# A nanobody against the WYL domain of YobV

The target was the WYL domain of YobV, an uncharacterized HTH-type transcriptional regulator from Bacillus subtilis.

Target sequence: HTEDQKTLREKISAAIDRLLTISFTYTSASGETLLRETEPYTLVCKAGHWYLYAYCLVRNDFRFFKLNRMKDLAILHQTF

Starting nanobody (numbered sequentially, not by an antibody scheme): EVQLVESGGGVVQPGRSLRLSCAASGFTFSDYAMHWVRQAPGKGLEWIGNIEEFGNTDYNPSLKSLVTISRDDSTNTLYLQMNSLRAEDTAIYYCARDGEGGIGGGISSLDYWGKGTLVTVSS

Structure prediction before any mutation:
């Protein structure tokens, strides 16, 4: 709920501030679930939903990731 | 009242391209992810892909090389570009809005649907 997303945002914000890569399991719109390793840049809020703007190391491109589609977030302690 | 109206369907020859449009009204279009779904005769629904409110797209892997989804928030219009059409692409094509709390993705996250537009690929 709101507490769970607040914790997620705080972890992501810490990784952004420390220039650390993060990983998370992400469920795409097709329902397929893939592990993403990303270089996180900023959090944005739009229409009541939170998004992470990050460079996806799997896709080699920048993307907005919707936080409510993320699971198992981990800070990898690898600087970028 | 949320309304989604698809257009641009019709009969087209194999190998040709076609662009479908979906006119949206009754909601703030720019705040929603939008999807395309199709249903071939006698088959179930097949999710084609989506475009998120920030413009990121995701596609059904089996269709990824054949389709492109775009949006124009200034005209409240969603587009589906289809290339190299084949007979198996014959279907009714629906546009749909991603509903609040659409966790898990796919067709189950869609709250409002258009009535569809028929595309027939025939020699």
């Amino acid at each position: 709920h709101t507490e769970d997303q607040k914790t997620l945002r705080e972890k992501i914000s810490a990784a952004i501030d420390r220039l650390l890569t993060i990983s998370f399991t992400y469920t795409s719109a097709s329902g397929e679930t893939l592990l993403r390793e990303t270089e996180p840049y900023t959090l944005v809020c739009k229409a009541g939903h939170w998004y992470l703007y990050a460079y996806c190391l799997v896709r080699n491109d920048f993307r907005f990731f919707k936080l409510n589609r993320m699971k198992d977030l981990a800070i990898l302690h690898q600087t970028f | 009242e949320v309304q989604l109206v698809e257009s641009g369907g019709g009969v087209v020859q194999p190998g040709r391209s076609l662009r479908l449009s979906c006119a949206a009204s009754g909601f703030t279009f720019s705040d929603y992810a939008m999807h395309w779904v199709r249903q071939a005769p006698g088959k179930g629904l097949e999710w084609i892909g989506n475009i998120e409110e920030f413009g990121n797209t995701d596609y059904n892997p089996s269709l990824k090389s054949l389709v492109t989804i775009s949006r124009d928030d200034s005209t409240n219009t969603l587009y589906l570009q289809m290339n190299s059409l084949r007979a198996e692409d014959t279907a009714i094509y629906y546009c749909a809005r991603d509903g609040e709390g659409g966790i898990g993705g796919g067709i189950s996250s869609l709250d409002y649907w258009g009535k569809g537009t028929l595309v027939t690929v025939s020699s």

However plausible they look, all structures and binding effects described here were predicted rather than measured.

## CDR2 and its neighbors

Round 1 made the mutation N56I in the binder's CDR2, and predicted affinity declined. Asn56 had rested against the target's Arg63, whereas the isoleucine variant could not be placed reliably on the target. A branched hydrocarbon may be a poor neighbor for a charged arginine, but there were no new contacts against which to check that idea. The starting design remained the incumbent, the best design so far.

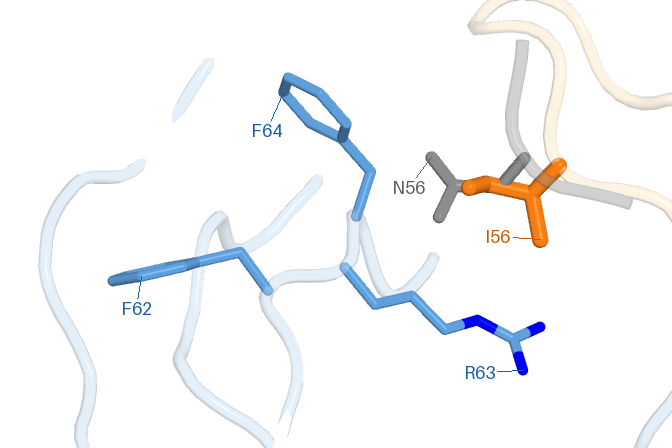
N56I beside target Phe62, Arg63 and Phe64, with the old side chain gray, the new one orange and target residues blue. Throughout, dashed lines are the polar contacts of just the one model drawn; the text goes by what most predictions agree on, which may be fewer bonds.

Round 2 tried N50L, also in CDR2, and predicted binding moved downward. The binder's Asn50 had only grazed target Ala29, yet with leucine no dependable binding arrangement emerged. So faint a contact hardly explained the loss; perhaps Asn50 helped support the binder's own loops. The mutation was dropped.

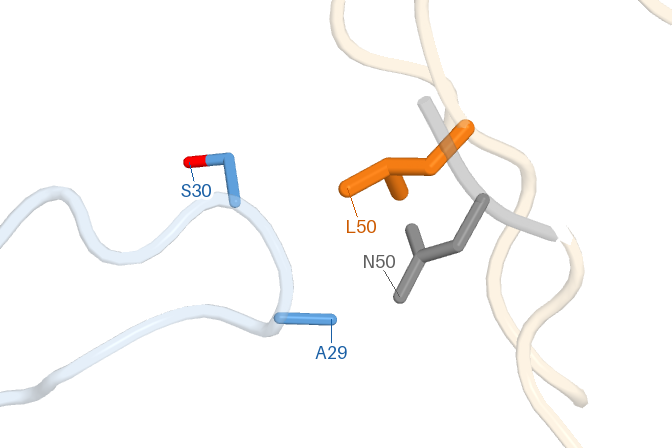
N50L with target Ala29 and Ser30.

Round 3 combined N56D with G102S in CDR3, and the pair raised predicted affinity far above the incumbent's. The binder's Asp56 still lay against target Arg63 and added a hydrogen bond to the backbone of target Phe64. Ser102, like the glycine before it, merely brushed target Arg69. Elsewhere, binder Glu53 gained a salt bridge to target Lys66, and binder Lys64 no longer sat near the like-charged target Arg59. A carboxylate beside an arginine made chemical sense, but this round could not divide the credit. Both mutations were carried forward.

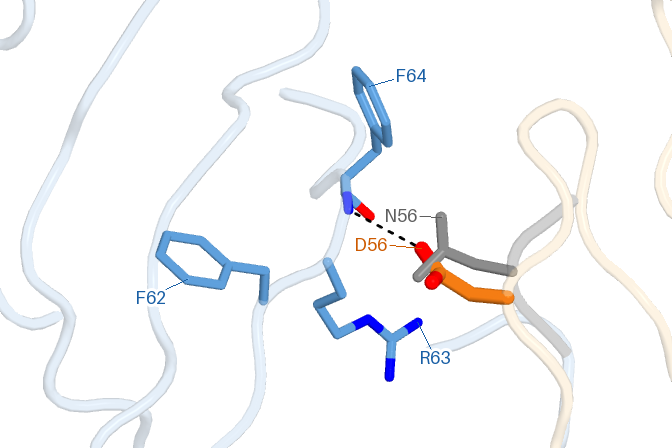
N56D with target Phe62, Arg63 and Phe64.

In round 4, the CDR2 variant E52Y was a weaker predicted binder than the incumbent. Glu52 had formed a salt bridge with target Arg63; the tyrosine instead leaned on target Phe64, and the nanobody sat differently on the target. An aromatic contact apparently could not replace a charge that had helped orient the binder. Glu52 stayed.

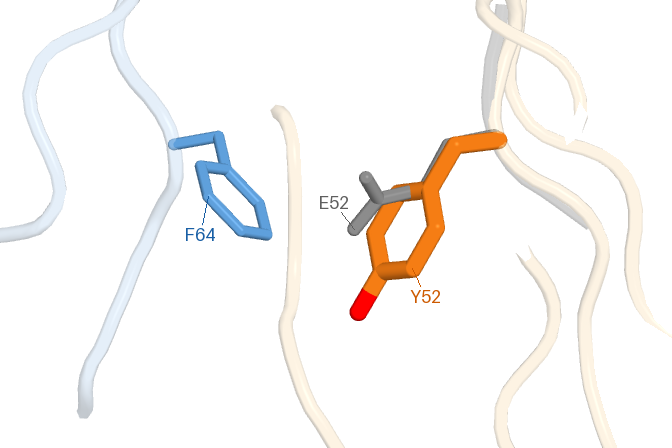
E52Y near target Phe64, with the old binder laid onto the new pose.

## The loops facing target His49, Arg63 and Arg69

Round 5 introduced E100L in CDR3, which conferred essentially no change in predicted binding. Glu100 had packed against target His49 and hydrogen-bonded to it, while leucine scarcely reached it. Meanwhile binder Glu52 exchanged its salt bridge with target Arg63 for bridges to Lys66 and Arg69, and the binder's framework Trp47 gained contact with target Ala29. Either the His49 interaction was worth little or these shifts compensated. The incumbent was retained.

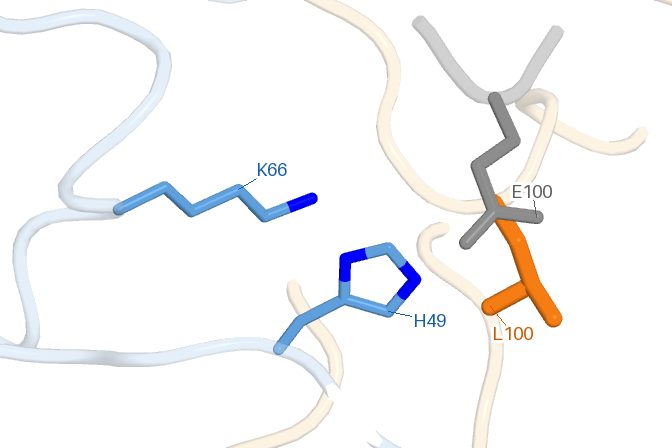
E100L with target His49 and Lys66.

Round 6 tested the reversion D56N, which was predicted to be affinity-lowering. Asn56 kept its contact with target Arg63 but lost the hydrogen bond to the target's Phe64 backbone. Binder Asp58 also lost its salt bridges to target Arg59 and Arg63, although new hydrogen bonds appeared elsewhere. Because Ser102 remained in the binder, this comparison isolated position 56 and showed that the aspartate itself contributed. Asp56 was kept.

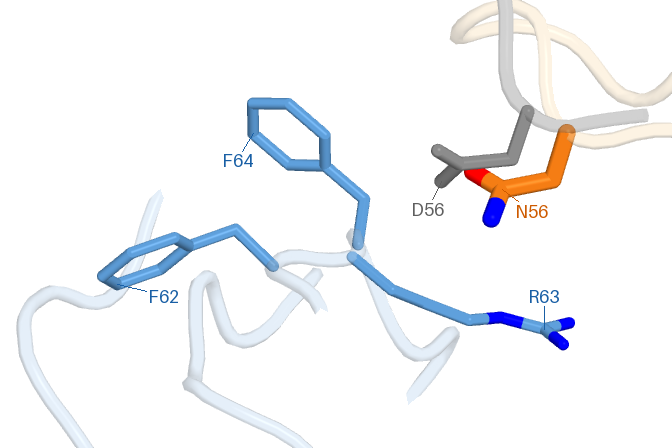
D56N with target Phe62, Arg63 and Phe64.

For the CDR3 variant D98E in round 7, predicted affinity improved slightly. Asp98 had formed a salt bridge with target Arg69; Glu98 kept it and reached target Lys66 as well. Glutamate carries the same charge on a side chain longer by a methylene, which probably let it serve both partners. Binder Glu52 also gained a bridge to target Arg69, and the backbone of binder Gly101 hydrogen-bonded to target Asn68. This variant became the incumbent.

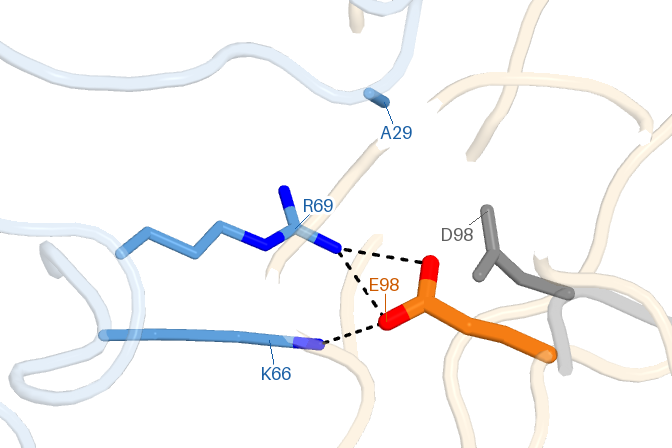
D98E with target Ala29, Lys66 and Arg69.

## The later stretch of CDR3

Round 8 made S109G, and predicted binding edged slightly downward. Neither residue held a lasting contact with the target, so the effect was presumably indirect, perhaps through the extra backbone freedom of glycine. Several contacts disappeared elsewhere, including the bridge from binder Asp58 to target Arg59 and the bond from binder Gly101 to target Asn68. Ser109 was retained.

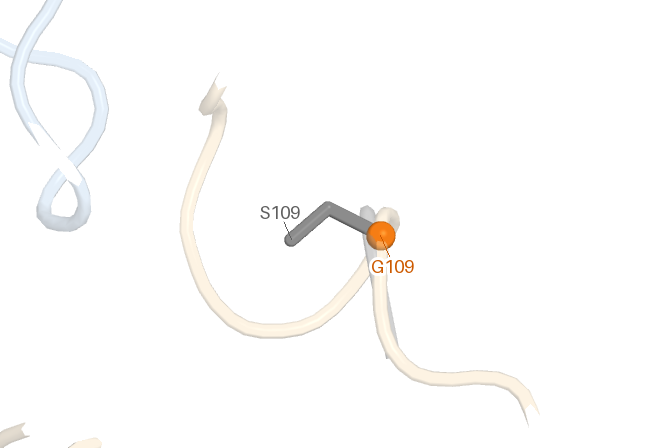
S109G, with no target residue close enough to be drawn.

In round 9, G105P lowered predicted affinity relative to the incumbent. Gly105 had skimmed target Thr27, Ser28, Ala29 and Gly31, and proline made similarly faint contact with Ala29, Ser30 and Gly31. Binder Asn50 came away from target Ala29, and the binder's Asp58 and Gly101 again lost their links to target Arg59 and Asn68. Proline's ring restricts the backbone and removes its amide hydrogen, which may have distorted the loop. The mutation was discarded.

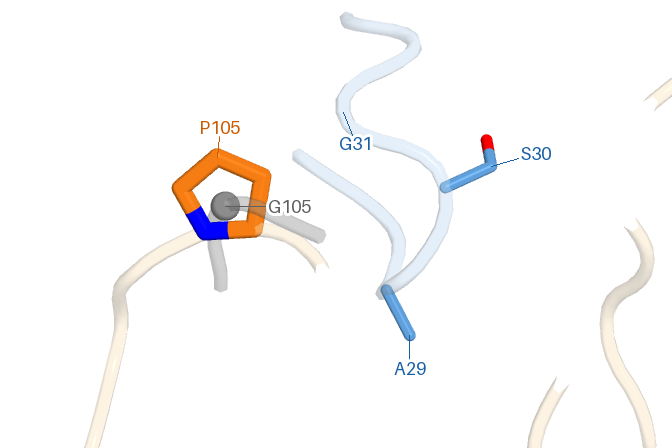
G105P with target Ala29, Ser30 and Gly31.

## CDR2 at target Tyr51 and Phe64

Round 10 paired E53W with F54G, giving a far weaker predicted binder than the incumbent. Trp53 preserved the packing and hydrogen bonding that Glu53 had made with target Tyr51 and also touched target Lys46 and Phe64, but it could not keep the salt bridge to target Lys66. Phe54 had nestled against target Lys46, Tyr51 and Phe64, whereas glycine made no stable contact. Binder Ser30 also lost its backbone hydrogen bond to target Lys46.

Tryptophan thus met the same target residues as the departed phenylalanine without rescuing the design. The lost charge, the lost ring at position 54 or both could have been responsible, and neither mutation was kept.

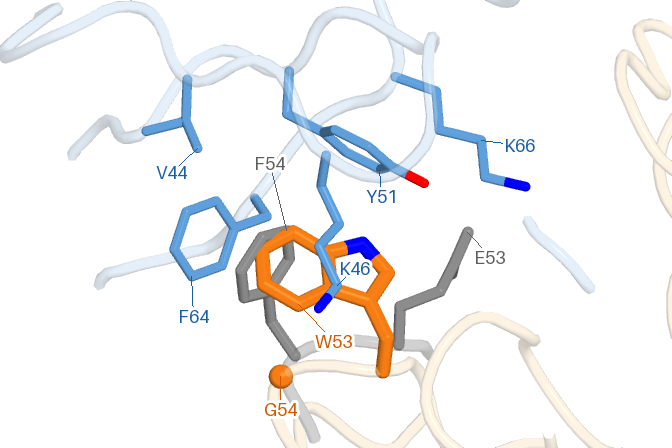
E53W and F54G with target Val44, Lys46, Tyr51, Phe64 and Lys66.

Round 11 repeated D56N, now with Glu98 in the binder, and it conferred greatly diminished predicted binding. This time asparagine kept both the contact with target Arg63 and the hydrogen bond to the target's Phe64 backbone, although some contacts shifted elsewhere. Since the local interactions survived, the likeliest missing ingredient was aspartate's negative charge beside the arginine. Asp56 again stayed.

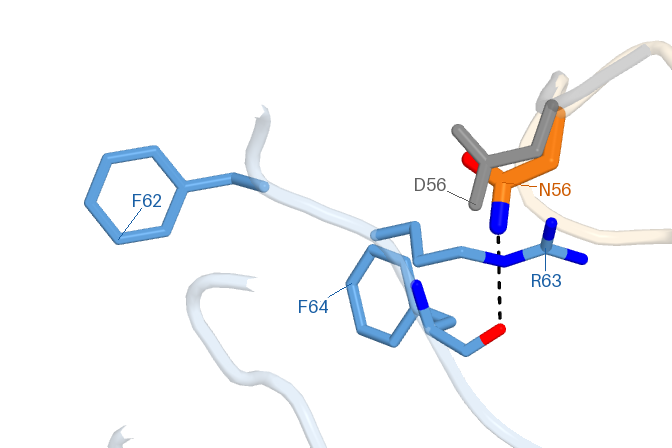
D56N beside target Phe62, Arg63 and Phe64.

## Around target Ala29, Asn68 and Arg69

Round 12 placed H35Y in CDR1, a mutation predicted to be roughly affinity-preserving. His35 had only just reached target Ala29; the longer tyrosine pressed against it and hydrogen-bonded to its backbone. Target Arg69 gained hydrogen bonds with the backbones of binder Ser102 and Gly104 but lost its salt bridge to binder Glu52. These changes may have canceled out, and the incumbent stood.

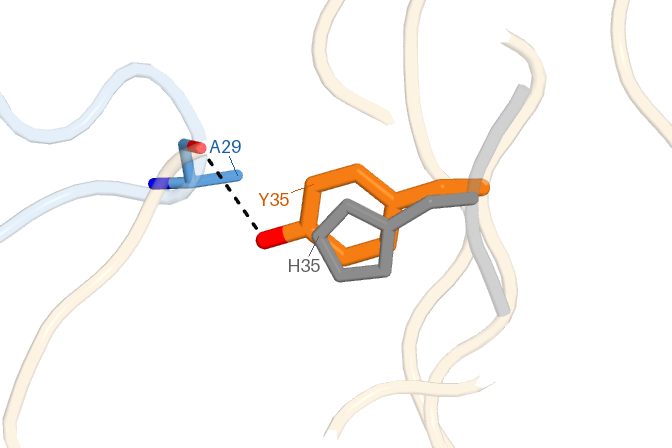
H35Y with target Ala29.

For the CDR3 variant I103G in round 13, predicted affinity held about steady. Ile103 had lain against target Asn68, while glycine only brushed target Thr27, Asn68 and Arg69. The bond from binder Gly101 to target Asn68 also went, and binder His35 settled against target Ala29. Removing a whole hydrophobic side chain at so little cost suggested that its contact with a polar asparagine was no anchor. The mutation was not adopted.

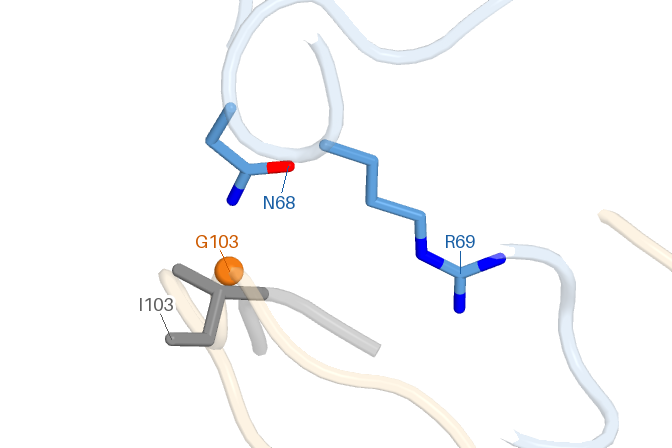
I103G with target Asn68 and Arg69.

Round 14 combined D56N with E98G, and predicted binding went sharply downward. Asn56 still touched target Arg63 but lacked the bond to the target's Phe64 backbone, and Gly98 gave up the salt bridges to target Lys66 and Arg69. Stripping negative charge from opposite a basic surface was the probable cause. Since D56N alone had already been very costly, the share due to E98G could not be judged. Both acids were retained.

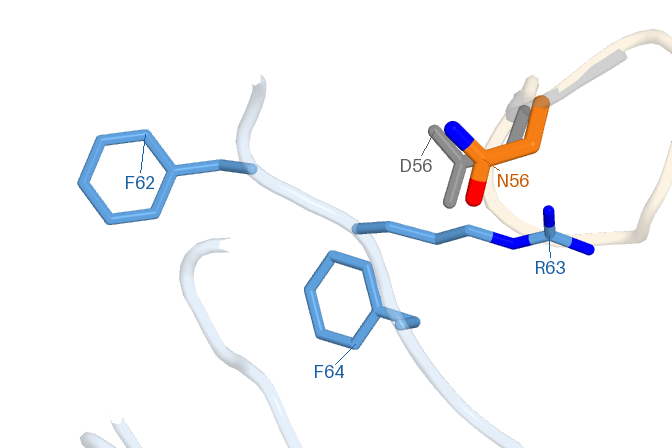
D56N shown with target Phe62, Arg63 and Phe64.

In round 15, E100L together with G101V lowered predicted affinity from the incumbent's level. Leu100 packed against target His49 without glutamate's hydrogen bond, and Val101 lost the backbone bond that glycine had made to target Asn68. Neighboring binder Ser102 lost its backbone bond to that asparagine too. E100L alone had been neutral, so suspicion fell on valine, whose branching limits backbone shapes. That earlier test had used a different incumbent, however, leaving the attribution uncertain. Neither mutation was kept.

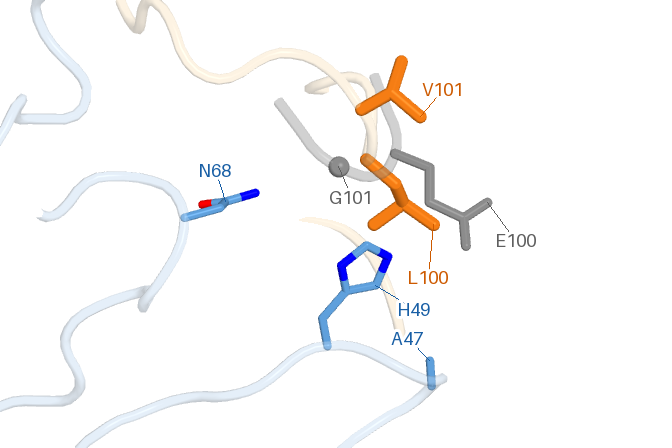
E100L and G101V with target Ala47, His49 and Asn68.

Round 16 joined G106S and S109A in CDR3, yielding a binder predicted to be about as effective as the incumbent. Ser106 preserved glycine's backbone-to-backbone hydrogen bond with target Ala29 and added contact with target Ser30. Ala109, like the serine it replaced, had no persistent target partner. A main-chain bond can survive a substitution if the loop keeps its shape, as it seemingly did here. The incumbent was unchanged.

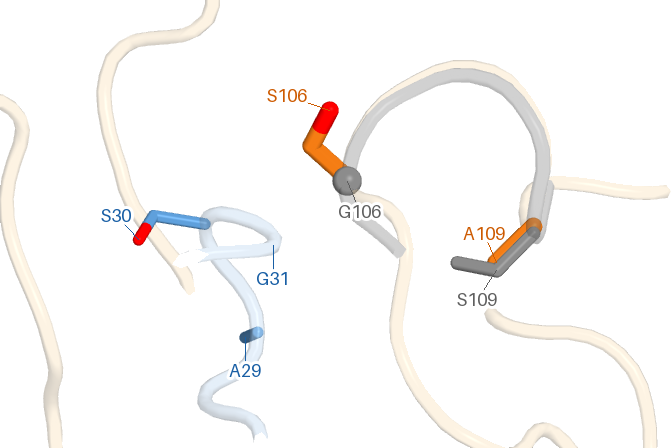
G106S and S109A with target Ala29, Ser30 and Gly31.

Round 17 tried H35V in CDR1, which conferred slightly improved predicted binding. Valine gave up histidine's glancing contact with target Ala29 and made no lasting contact of its own, so the contacts did not explain the gain. It may have fitted better within the nanobody itself. H35V was carried forward.

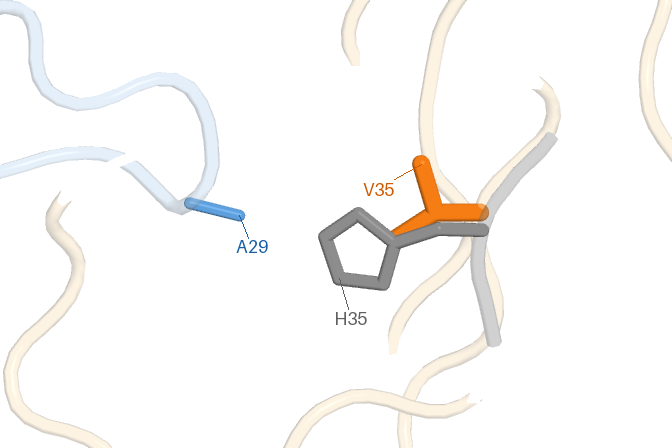
H35V with target Ala29.

Round 18 made G105N in CDR3, which was predicted to be slightly affinity-enhancing. Gly105 had lightly touched the target from Thr27 through Gly31, while asparagine grazed only Ala29. Binder Glu52 lost its bridge to target Arg69, and binder Ile103 left target Asn68, so the contacts again offered no explanation. Asparagine tolerates some backbone shapes that are open to glycine but closed to proline, which might account for its differing from G105P. The mutation was kept.

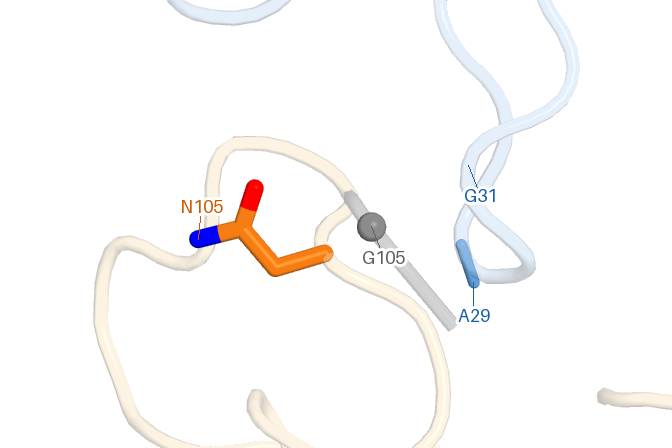
G105N with target Ala29 and Gly31.

## The interface as a whole

The best design overall carried H35V, N56D, D98E, G102S and G105N. It was predicted to bind far better than the starting nanobody, and its interface was modelled with confidence.

Final sequence: EVQLVESGGGVVQPGRSLRLSCAASGFTFSDYAMVWVRQAPGKGLEWIGNIEEFGDTDYNPSLKSLVTISRDDSTNTLYLQMNSLRAEDTAIYYCAREGEGSIGNGISSLDYWGKGTLVTVSS

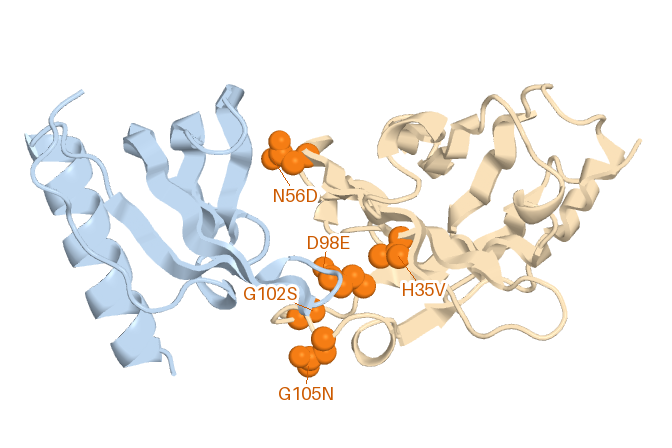
The whole final complex, with the target pale blue, the binder pale orange and side chains that differ from the start as orange spheres.

Above all, the predictions favored acidic binder residues facing the target's Arg59, Arg63, Lys66 and Arg69. The clearest case was Asp56 beside target Arg63, where even the similarly shaped asparagine fell short. Glutamate was slightly preferred to aspartate at binder position 98 and plainly preferred to tyrosine at 52. Binder Glu53 and Asp58 completed the charged network, while binder Phe54 laid an aromatic ring against target Lys46, Tyr51 and Phe64, although none of these was tested alone.

Near target Ala29 and Asn68, the predictions appeared to favor a CDR3 able to offer backbone hydrogen bonds, as binder Gly101 and Gly106 did. Binder positions 100 and 103 were tolerant, and Val35 and Asn105 brought small predicted gains without new contacts. The binder changes that the predictions argued against were neutralizing position 56, leucine at 50, tyrosine at 52, proline at 105, the pairs E53W with F54G and E100L with G101V, and, more mildly, glycine at 109.